# A nanobody against bacterial acyl carrier protein

This site on a bacterial acyl carrier protein mixes two kinds of chemistry. Its helices place nonpolar alanine, leucine and tryptophan beside charged side chains, while the adjoining N-terminal loop is rich in proline and small polar residues. A binder has to cover nonpolar surface without burying polar groups unpaired.

All structures and binding effects here come from a prediction model and its assessment of the interface, not from measurement.

Target sequence: MSASQQPPTSSADATAREISEWLKKYMSELLSLPASDINTATTFDRYGLDSSAAVGMTGDLGDWLGIEVDTAAPYEHPTIEKLSRALASDKRLLARRAAQAGKATGS

Starting nanobody: QVQLQESGGGLVQAGGSLRLSCAASGNISSDVLMGWYRQAPGKEREFVAGILAKEEIYADSVKGRFTISRDNAKNTVYLQMNSLKPEDTAVYYCAALGGLLRPTYWGQGTQVTVSS

The predicted pose of the binder on its target:
């Protein structure tokens, strides 16, 4: 099957996919599993994510996104899929994304 | 490929108003984050206002004076600028922002000059 041109995608959907891929890689390294084996619909609890790992994950995720990610977030949004969608629509992330775009190599 | 074209810039007295338009040549969903940016001589480009669906975001320096809006049928984003000050003088750019790792698509810019 050949790929066809896609219409413009939503910014939130694109961001959710990017966060989901980051989380898959993070969980892959944490669990010593191939990223392809990480199911985004499986809960963090089912993967054995403890409170220490949750603090580490949200800290690293926050550093990457440039916002503070609450350590409670993986409990409130207990799968990669749910967490990435919640963060993709976070107003602070949208504002930071917008601000960062203005600071790219300017002249 | 998206192309953005700004219009509506010009010279205006302090306290006056201008309305900028940004027409997109490609179909851009209301789910794409659109923004207005400005760059004054010798300064970095800075964020002015953004719109995603019905969510509006403004820089503190323009809150209460500028309003961003979107007409999806016309594939156009607007910036209504009221109570203009000389420090609002800049080239204003329209931008379309994809995901975190996607490039920003920029317009060519339109000059706004506010005289005292």
């Amino acid at each position: 099957m050949s790929a066809s041109q896609q219409p413009p995608t939503s910014s939130a959907d694109a961001t959710a996919r990017e966060i989901s891929e980051w989380l898959k890689k993070y969980m892959s390294e944490l669990l010593s599993l191939p990223a392809s084996d990480i199911n985004t619909a499986t809960t963090f609890d089912r993967y054995g994510l403890d409170s220490s790992a949750a603090v580490g994950m949200t800290g690293d995720l926050g550093d990457w996104l440039g916002i503070e990610v609450d350590t409670a977030a993986p409990y409130e949004h207990p799968t990669i899929e749910k967490l990435s969608r919640a963060l993709a629509s976070d107003k602070r992330l949208l504002a930071r994304r917008a601000a960062q775009a203005g600071k790219a190599t300017g002249s | 490929q998206v192309q953005l074209q700004e219009s509506g810039g010009g010279l205006v007295q302090a306290g006056g108003s201008l309305r900028l338009s940004c027409a997109a040549s490609g179909n851009i969903s209301s789910d794409v984050l659109m923004g207005w940016y400005r760059q004054a001589p010798g300064k970095e480009r800075e964020f002015v206002a953004g719109i995603l669906a019905k969510e509006e975001i403004y820089a503190d320096s323009v809150k209460g004076r500028f309003t961003i809006s979107r007409d999806n049928a016309k594939n156009t984003v607007y910036l209504q600028m009221n109570s203009l000050k000389p420090e609002d003088t800049a080239v204003y750019y329209c931008a379309a922002l994809g995901g975190l790792l996607r490039p920003t698509y920029w317009g060519q810019g339109t000059q706004v000059t506010v005289s005292s």

Numbering is sequential along each chain, with no antibody scheme. Each candidate is built on and compared with the working design, the best so far.

## CDR3, CDR1 and the edge of CDR2

The first candidate is L97D+G98F+G99K, in CDR3. Binder L97 lies against target R97, A98 and A101 and makes a backbone hydrogen bond to target S11. Binder G98 only grazes the target, and G99 makes a backbone hydrogen bond to target R97. Predicted binding is greatly reduced, with no reliable pose. Added charge or bulk may be responsible, but the replacements cannot be separated.

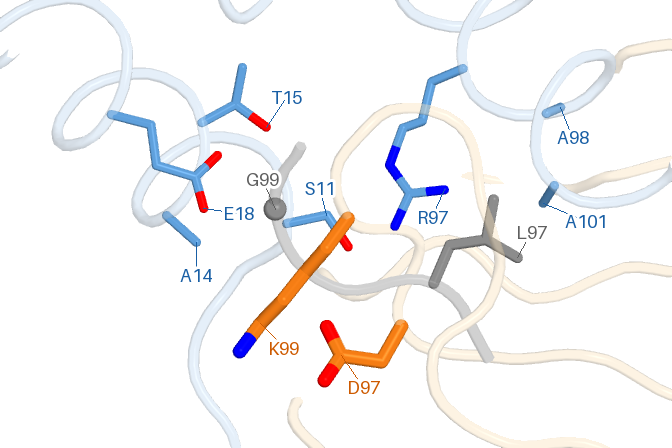
G99K and L97D laid onto the earlier pose near target E18, R97 and A101, with old side chains gray, new ones orange and target residues blue. Here and below, any dashes link polar atoms that lie close in one sampled model; some don't hold up in repeat predictions, and the text doesn't count them.

D31E+G99R changes the same glycine along with binder D31, which touches target S10 and pairs backbones with target S11. The predicted effect is strongly negative. The model cannot place the binder confidently, and a long side chain at 99 is a suspect shared with the previous candidate.

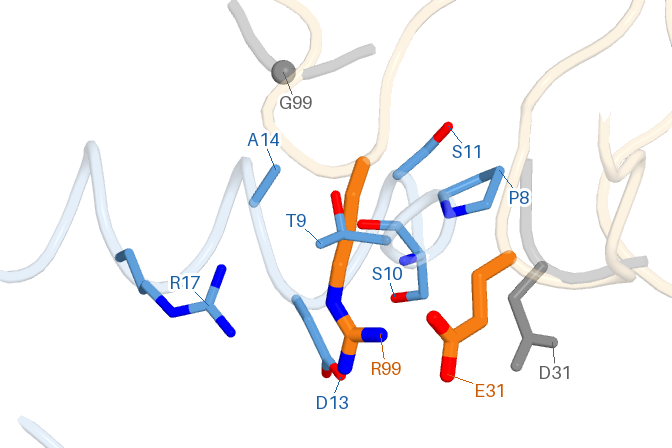
G99R and D31E laid onto the earlier pose near target S10, S11 and A14.

D31Q+L97Q puts glutamine at the binder's contacts with the target's S10–S11 stretch and R97–A101 helix. By the model, it is less likely to bind. No dependable pose emerges, so a cost from losing leucine's nonpolar packing is only a guess.

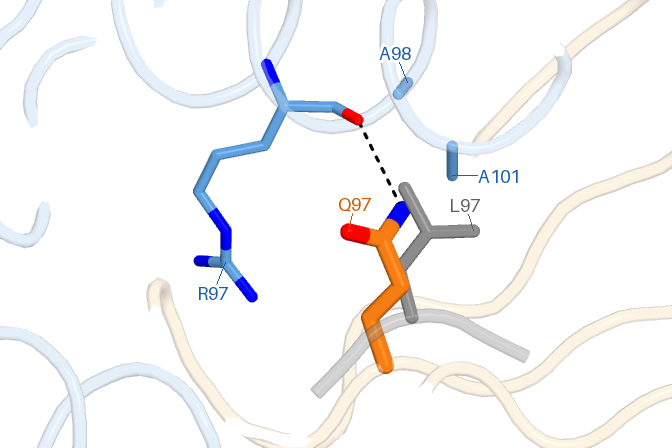
L97Q beside target R97, A98 and A101.

I57M replaces a CDR2 residue resting on target L94 and A95. Predicted binding is essentially unchanged, and isoleucine stays. Methionine keeps only the A95 contact, but appears to be an adequate nonpolar substitute.

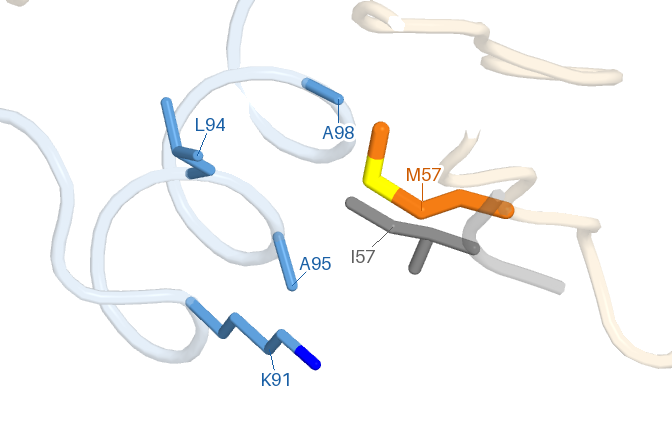
I57M beside target L94 and A95.

I28V+D31E+G99K combines binder I28, which has no steady target contact, with the two positions bonded to target S11 and R97. It is far inferior by the score. There is again no trustworthy pose, and every large loss so far includes a replacement of binder G99.

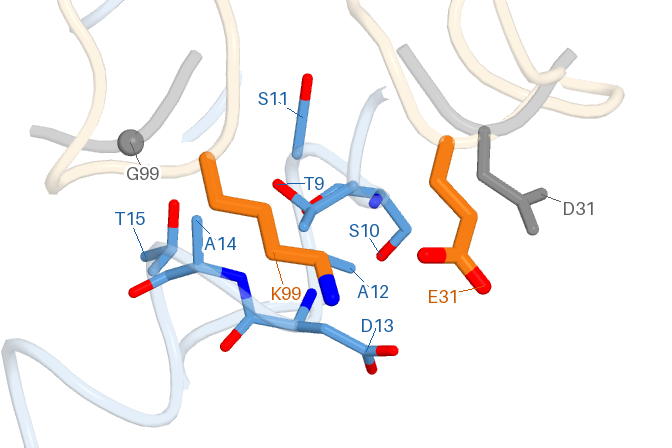
D31E and G99K laid onto the earlier pose near target S10, S11 and A14.

N27S alters a CDR1 residue that also lacks a lasting contact. The predicted effect is neutral, and the replacement is not kept. Serine likewise stays off the target, which probably explains the tolerance, although binder Y105 gains a contact with target P7.

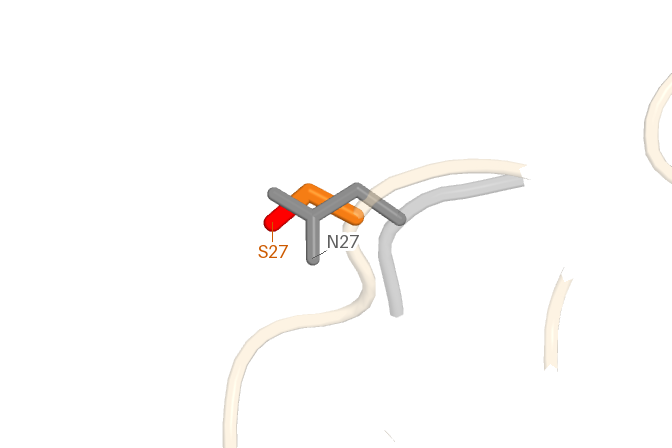
N27S, with no target residue close enough to draw.

## Around target K91, L94 and E18

E55I replaces the CDR2 glutamate that forms a salt bridge with target K91. Predicted binding is improved, and this becomes the working design. Isoleucine packs against target K91 and L94. An exposed salt bridge competes with water, so covering the leucine and the lysine's hydrocarbon stem may be worth more.

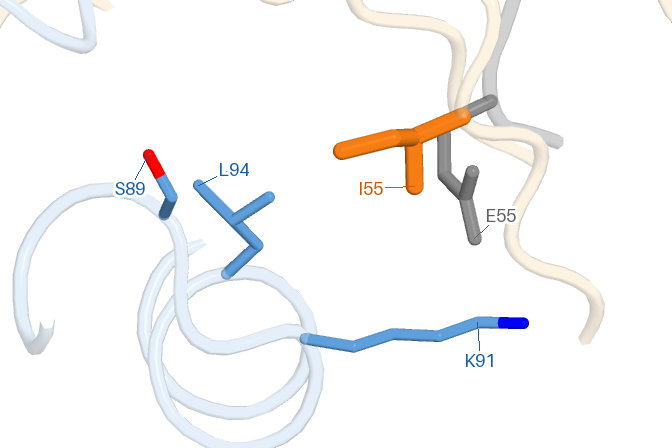
E55I beside target S89, K91 and L94.

G99V changes only the glycine whose backbone bonds to target R97. The predicted effect is negative. Valine touches target S11 and A14 instead, the pose shifts, and contacts with target P7, P8 and A101 are lost elsewhere. The loop may need glycine's small size or backbone freedom.

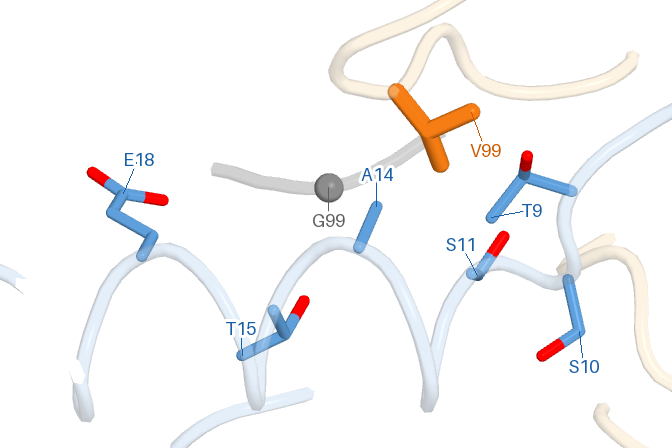
G99V beside target S11 and A14.

L52K+L101F replaces two binder leucines: L52 sits on target L94, and L101 meets target E18 through packing and a backbone hydrogen bond. By the model, this candidate is far more likely to bind, and both replacements are carried forward.

Binder K52 keeps the L94 contact while adding a salt bridge to target D13 and a hydrogen bond to target S89. Binder F101 holds target E18 and also reaches target W64. Meanwhile, binder D31 leaves target S10 and S11 and sits near the like charge of target D13. The new polar contacts, the aromatic packing or both could explain the gain.

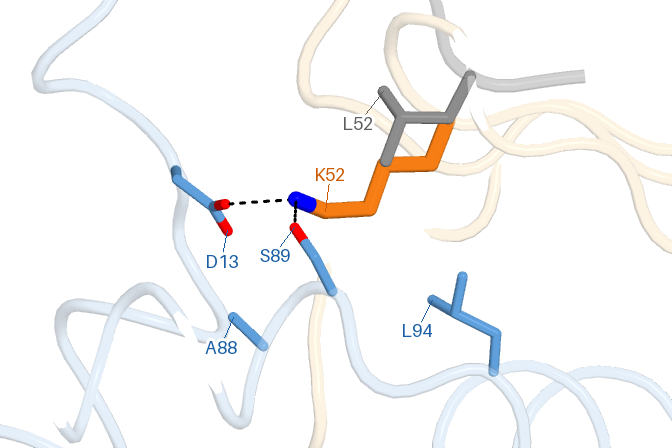
L52K among target D13, S89 and L94.

## Facing target D13 and A14

S29Y+D31E+G99D changes binder S29, which grazes target T9, and binder D31, beside target D13. It also changes binder G99, now only brushing target A14, T15, E18 and R97. Predicted binding is sharply reduced. In a shifted pose, the tyrosine finds no steady partner, the glutamate remains near target D13, and the aspartate presses on target A14. Losing the glycine is a plausible cause, though it is not isolated here.

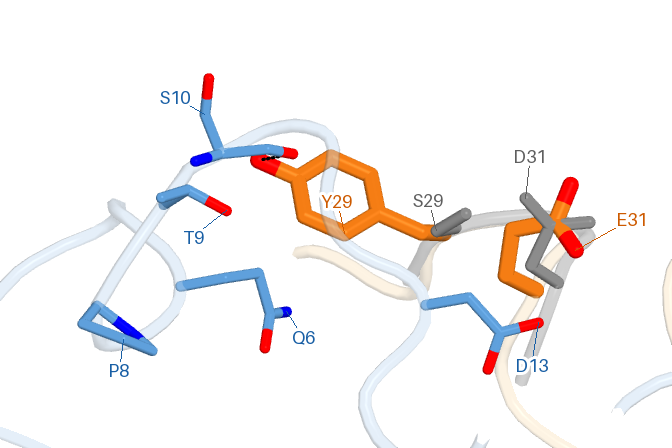
D31E and S29Y near target P8, T9 and D13.

D31N removes the binder's negative charge next to target D13. It is about equal by the score and is not adopted. Asparagine keeps the contact, and binder K52 gains a hydrogen bond to the backbone of target A88. The apparent repulsion seems to cost little.

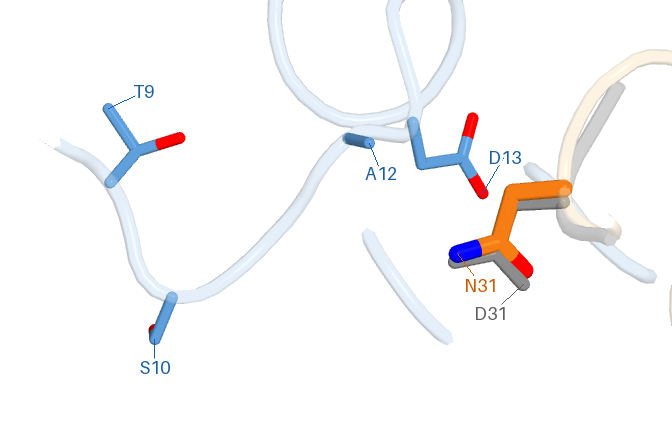
D31N beside target S10 and D13.

G99N puts an amide where glycine lightly touches the target helices. The predicted effect is strongly negative. Asparagine hydrogen-bonds to target E18, but binder F101 loses both its backbone bond and its packing there. A side chain at 99 apparently makes its own contacts at the expense of others.

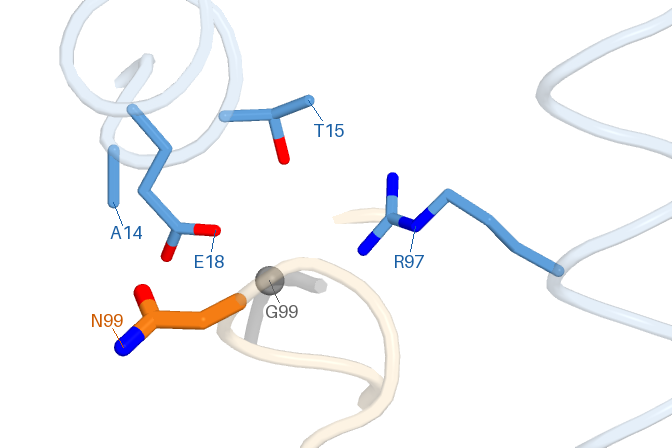
G99N among target A14, T15, E18 and R97.

## CDR2 and CDR3 along the C-terminal helices

K52M+F101L+R102G replaces the lysine paired with target D13, the phenylalanine on target W64, and binder R102, which touches target A14 near the positive charge of target R17. Predicted binding is about unchanged, so the working design stays.

The pose shifts, with methionine against target A12, S89 and L94. Leucine does not reach target W64, while glycine makes a backbone hydrogen bond to target R97. Gains and losses may cancel, and the salt bridge appears dispensable in this combination.

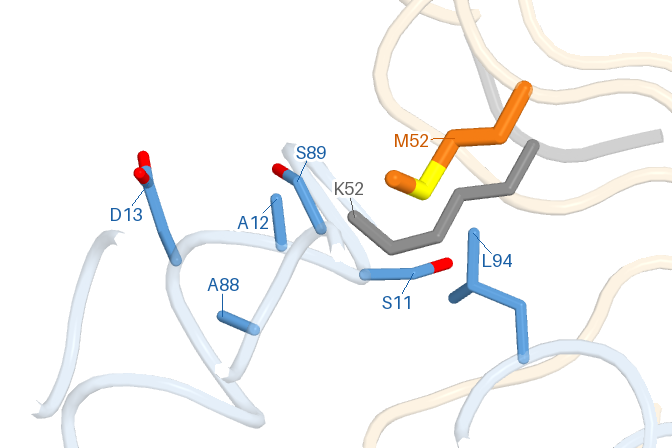
K52M among target A12, D13, S89 and L94.

N27H+I57F changes the noncontacting binder N27 together with I57, which now lies on target K91 and L94. The candidate is inferior by the score. Histidine only skims target T9, and phenylalanine spreads over target L94, A95 and A98, while binder L97 loses a backbone bond to target R97. The ring may be too bulky, but the contacts do not settle the cause.

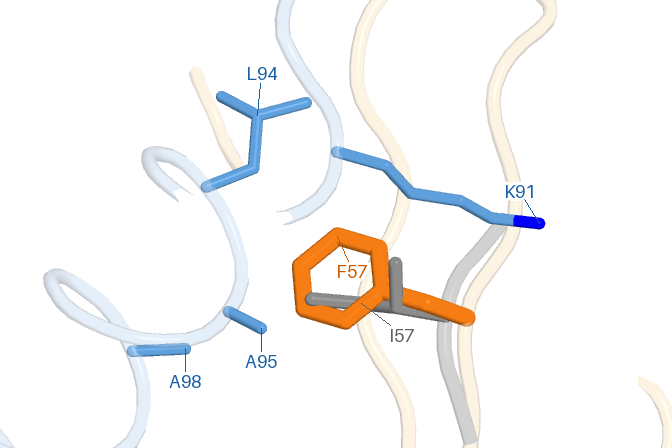
I57F beside target L94, A95 and A98.

I57E brings a carboxylate to the same contact with target K91 and L94. By the model, it is much less likely to bind. No reliable pose is found. Despite the nearby lysine, this largely nonpolar patch probably cannot repay the cost of stripping water from a charge.

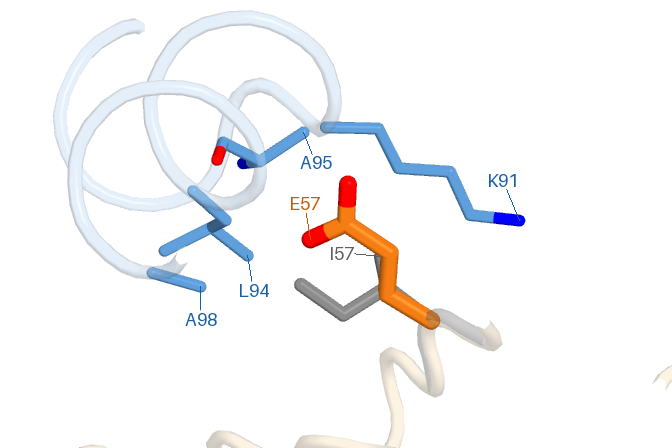
I57E laid onto the earlier pose near target K91, L94 and A95.

E56T+R102G+T104V replaces binder E56 and T104, in faint contact with target K91 and A101 respectively, and the arginine near target A14 and R17. The predicted effect is positive, and all three enter the working design.

Binder T56 makes a backbone hydrogen bond to target K91, and binder G102 and G99 each gain one to target R97, although binder L97 loses its own. Binder V104 remains peripheral. Relief of charge repulsion and a better backbone fit may both contribute, but no single replacement can be credited.

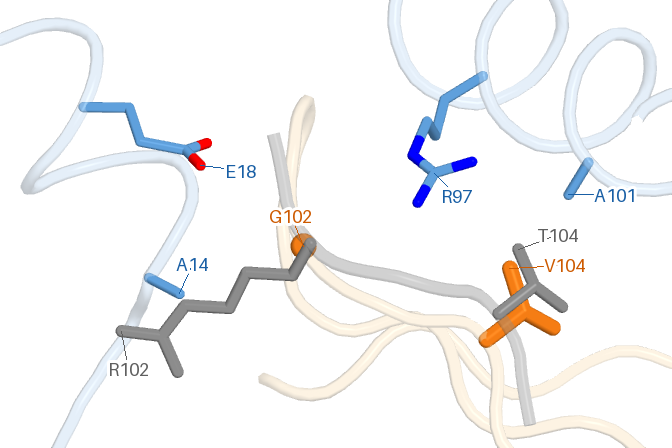
R102G and T104V near target A14, R97 and A101.

L100K+G102P changes the new glycine bonded to target R97, along with binder L100, which packs against target T15 and L93 and makes backbone bonds to target E18 and R97. Predicted binding is greatly reduced. Lysine scarcely reaches target E18, and proline has no steady contact. Lysine probably suits the leucine's nonpolar niche poorly, while proline restricts the backbone and lacks an amide hydrogen. Either could disrupt the loop.

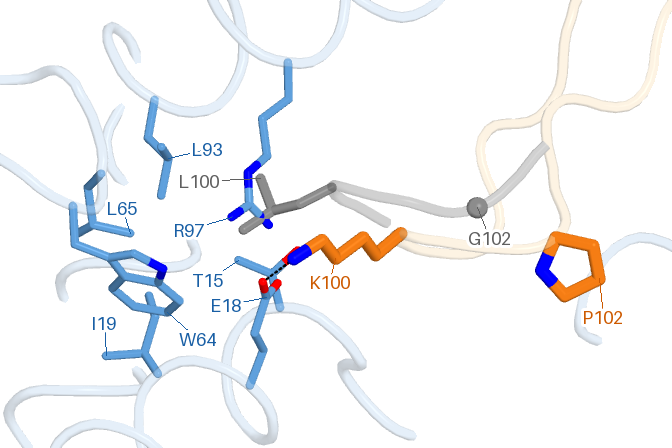
L100K and G102P near target T15, E18, L93 and R97.

## The whole interface

The best design overall comes from the E56T+R102G+T104V candidate and carries L52K+E55I+E56T+L101F+R102G+T104V. Its predicted binding is greatly improved over the start, and its interface is modelled with confidence.

Final sequence: QVQLQESGGGLVQAGGSLRLSCAASGNISSDVLMGWYRQAPGKEREFVAGIKAKITIYADSVKGRFTISRDNAKNTVYLQMNSLKPEDTAVYYCAALGGLFGPVYWGQGTQVTVSS

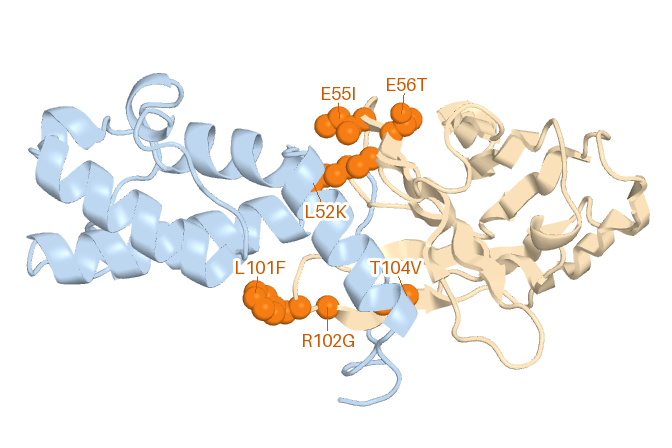
The final complex, with the target pale blue, the binder pale orange and side chains that differ from the start as orange spheres.

In CDR2, the predictions favor medium-sized nonpolar side chains at binder positions 55 and 57, covering the area around target L94. They also favor a long side chain at 52 that touches this leucine, with lysine additionally reaching target D13. Binder framework residues Y37 and F47 cover target A98, though neither is tested by replacement.

In CDR3, they favor leucine at binder positions 97 and 100, phenylalanine at 101 against target W64, and glycine at 99 and 102, with backbone hydrogen bonds to target E18 and R97. Single replacements support the preferences at binder positions 55, 57 and 99, while the rest are inferred from combinations.

The predictions argue most clearly against a side chain at binder position 99 or a negative charge at 57. Less certainly, they disfavor an aromatic ring at 57, polar or charged residues at 97 and 100, and proline at 102.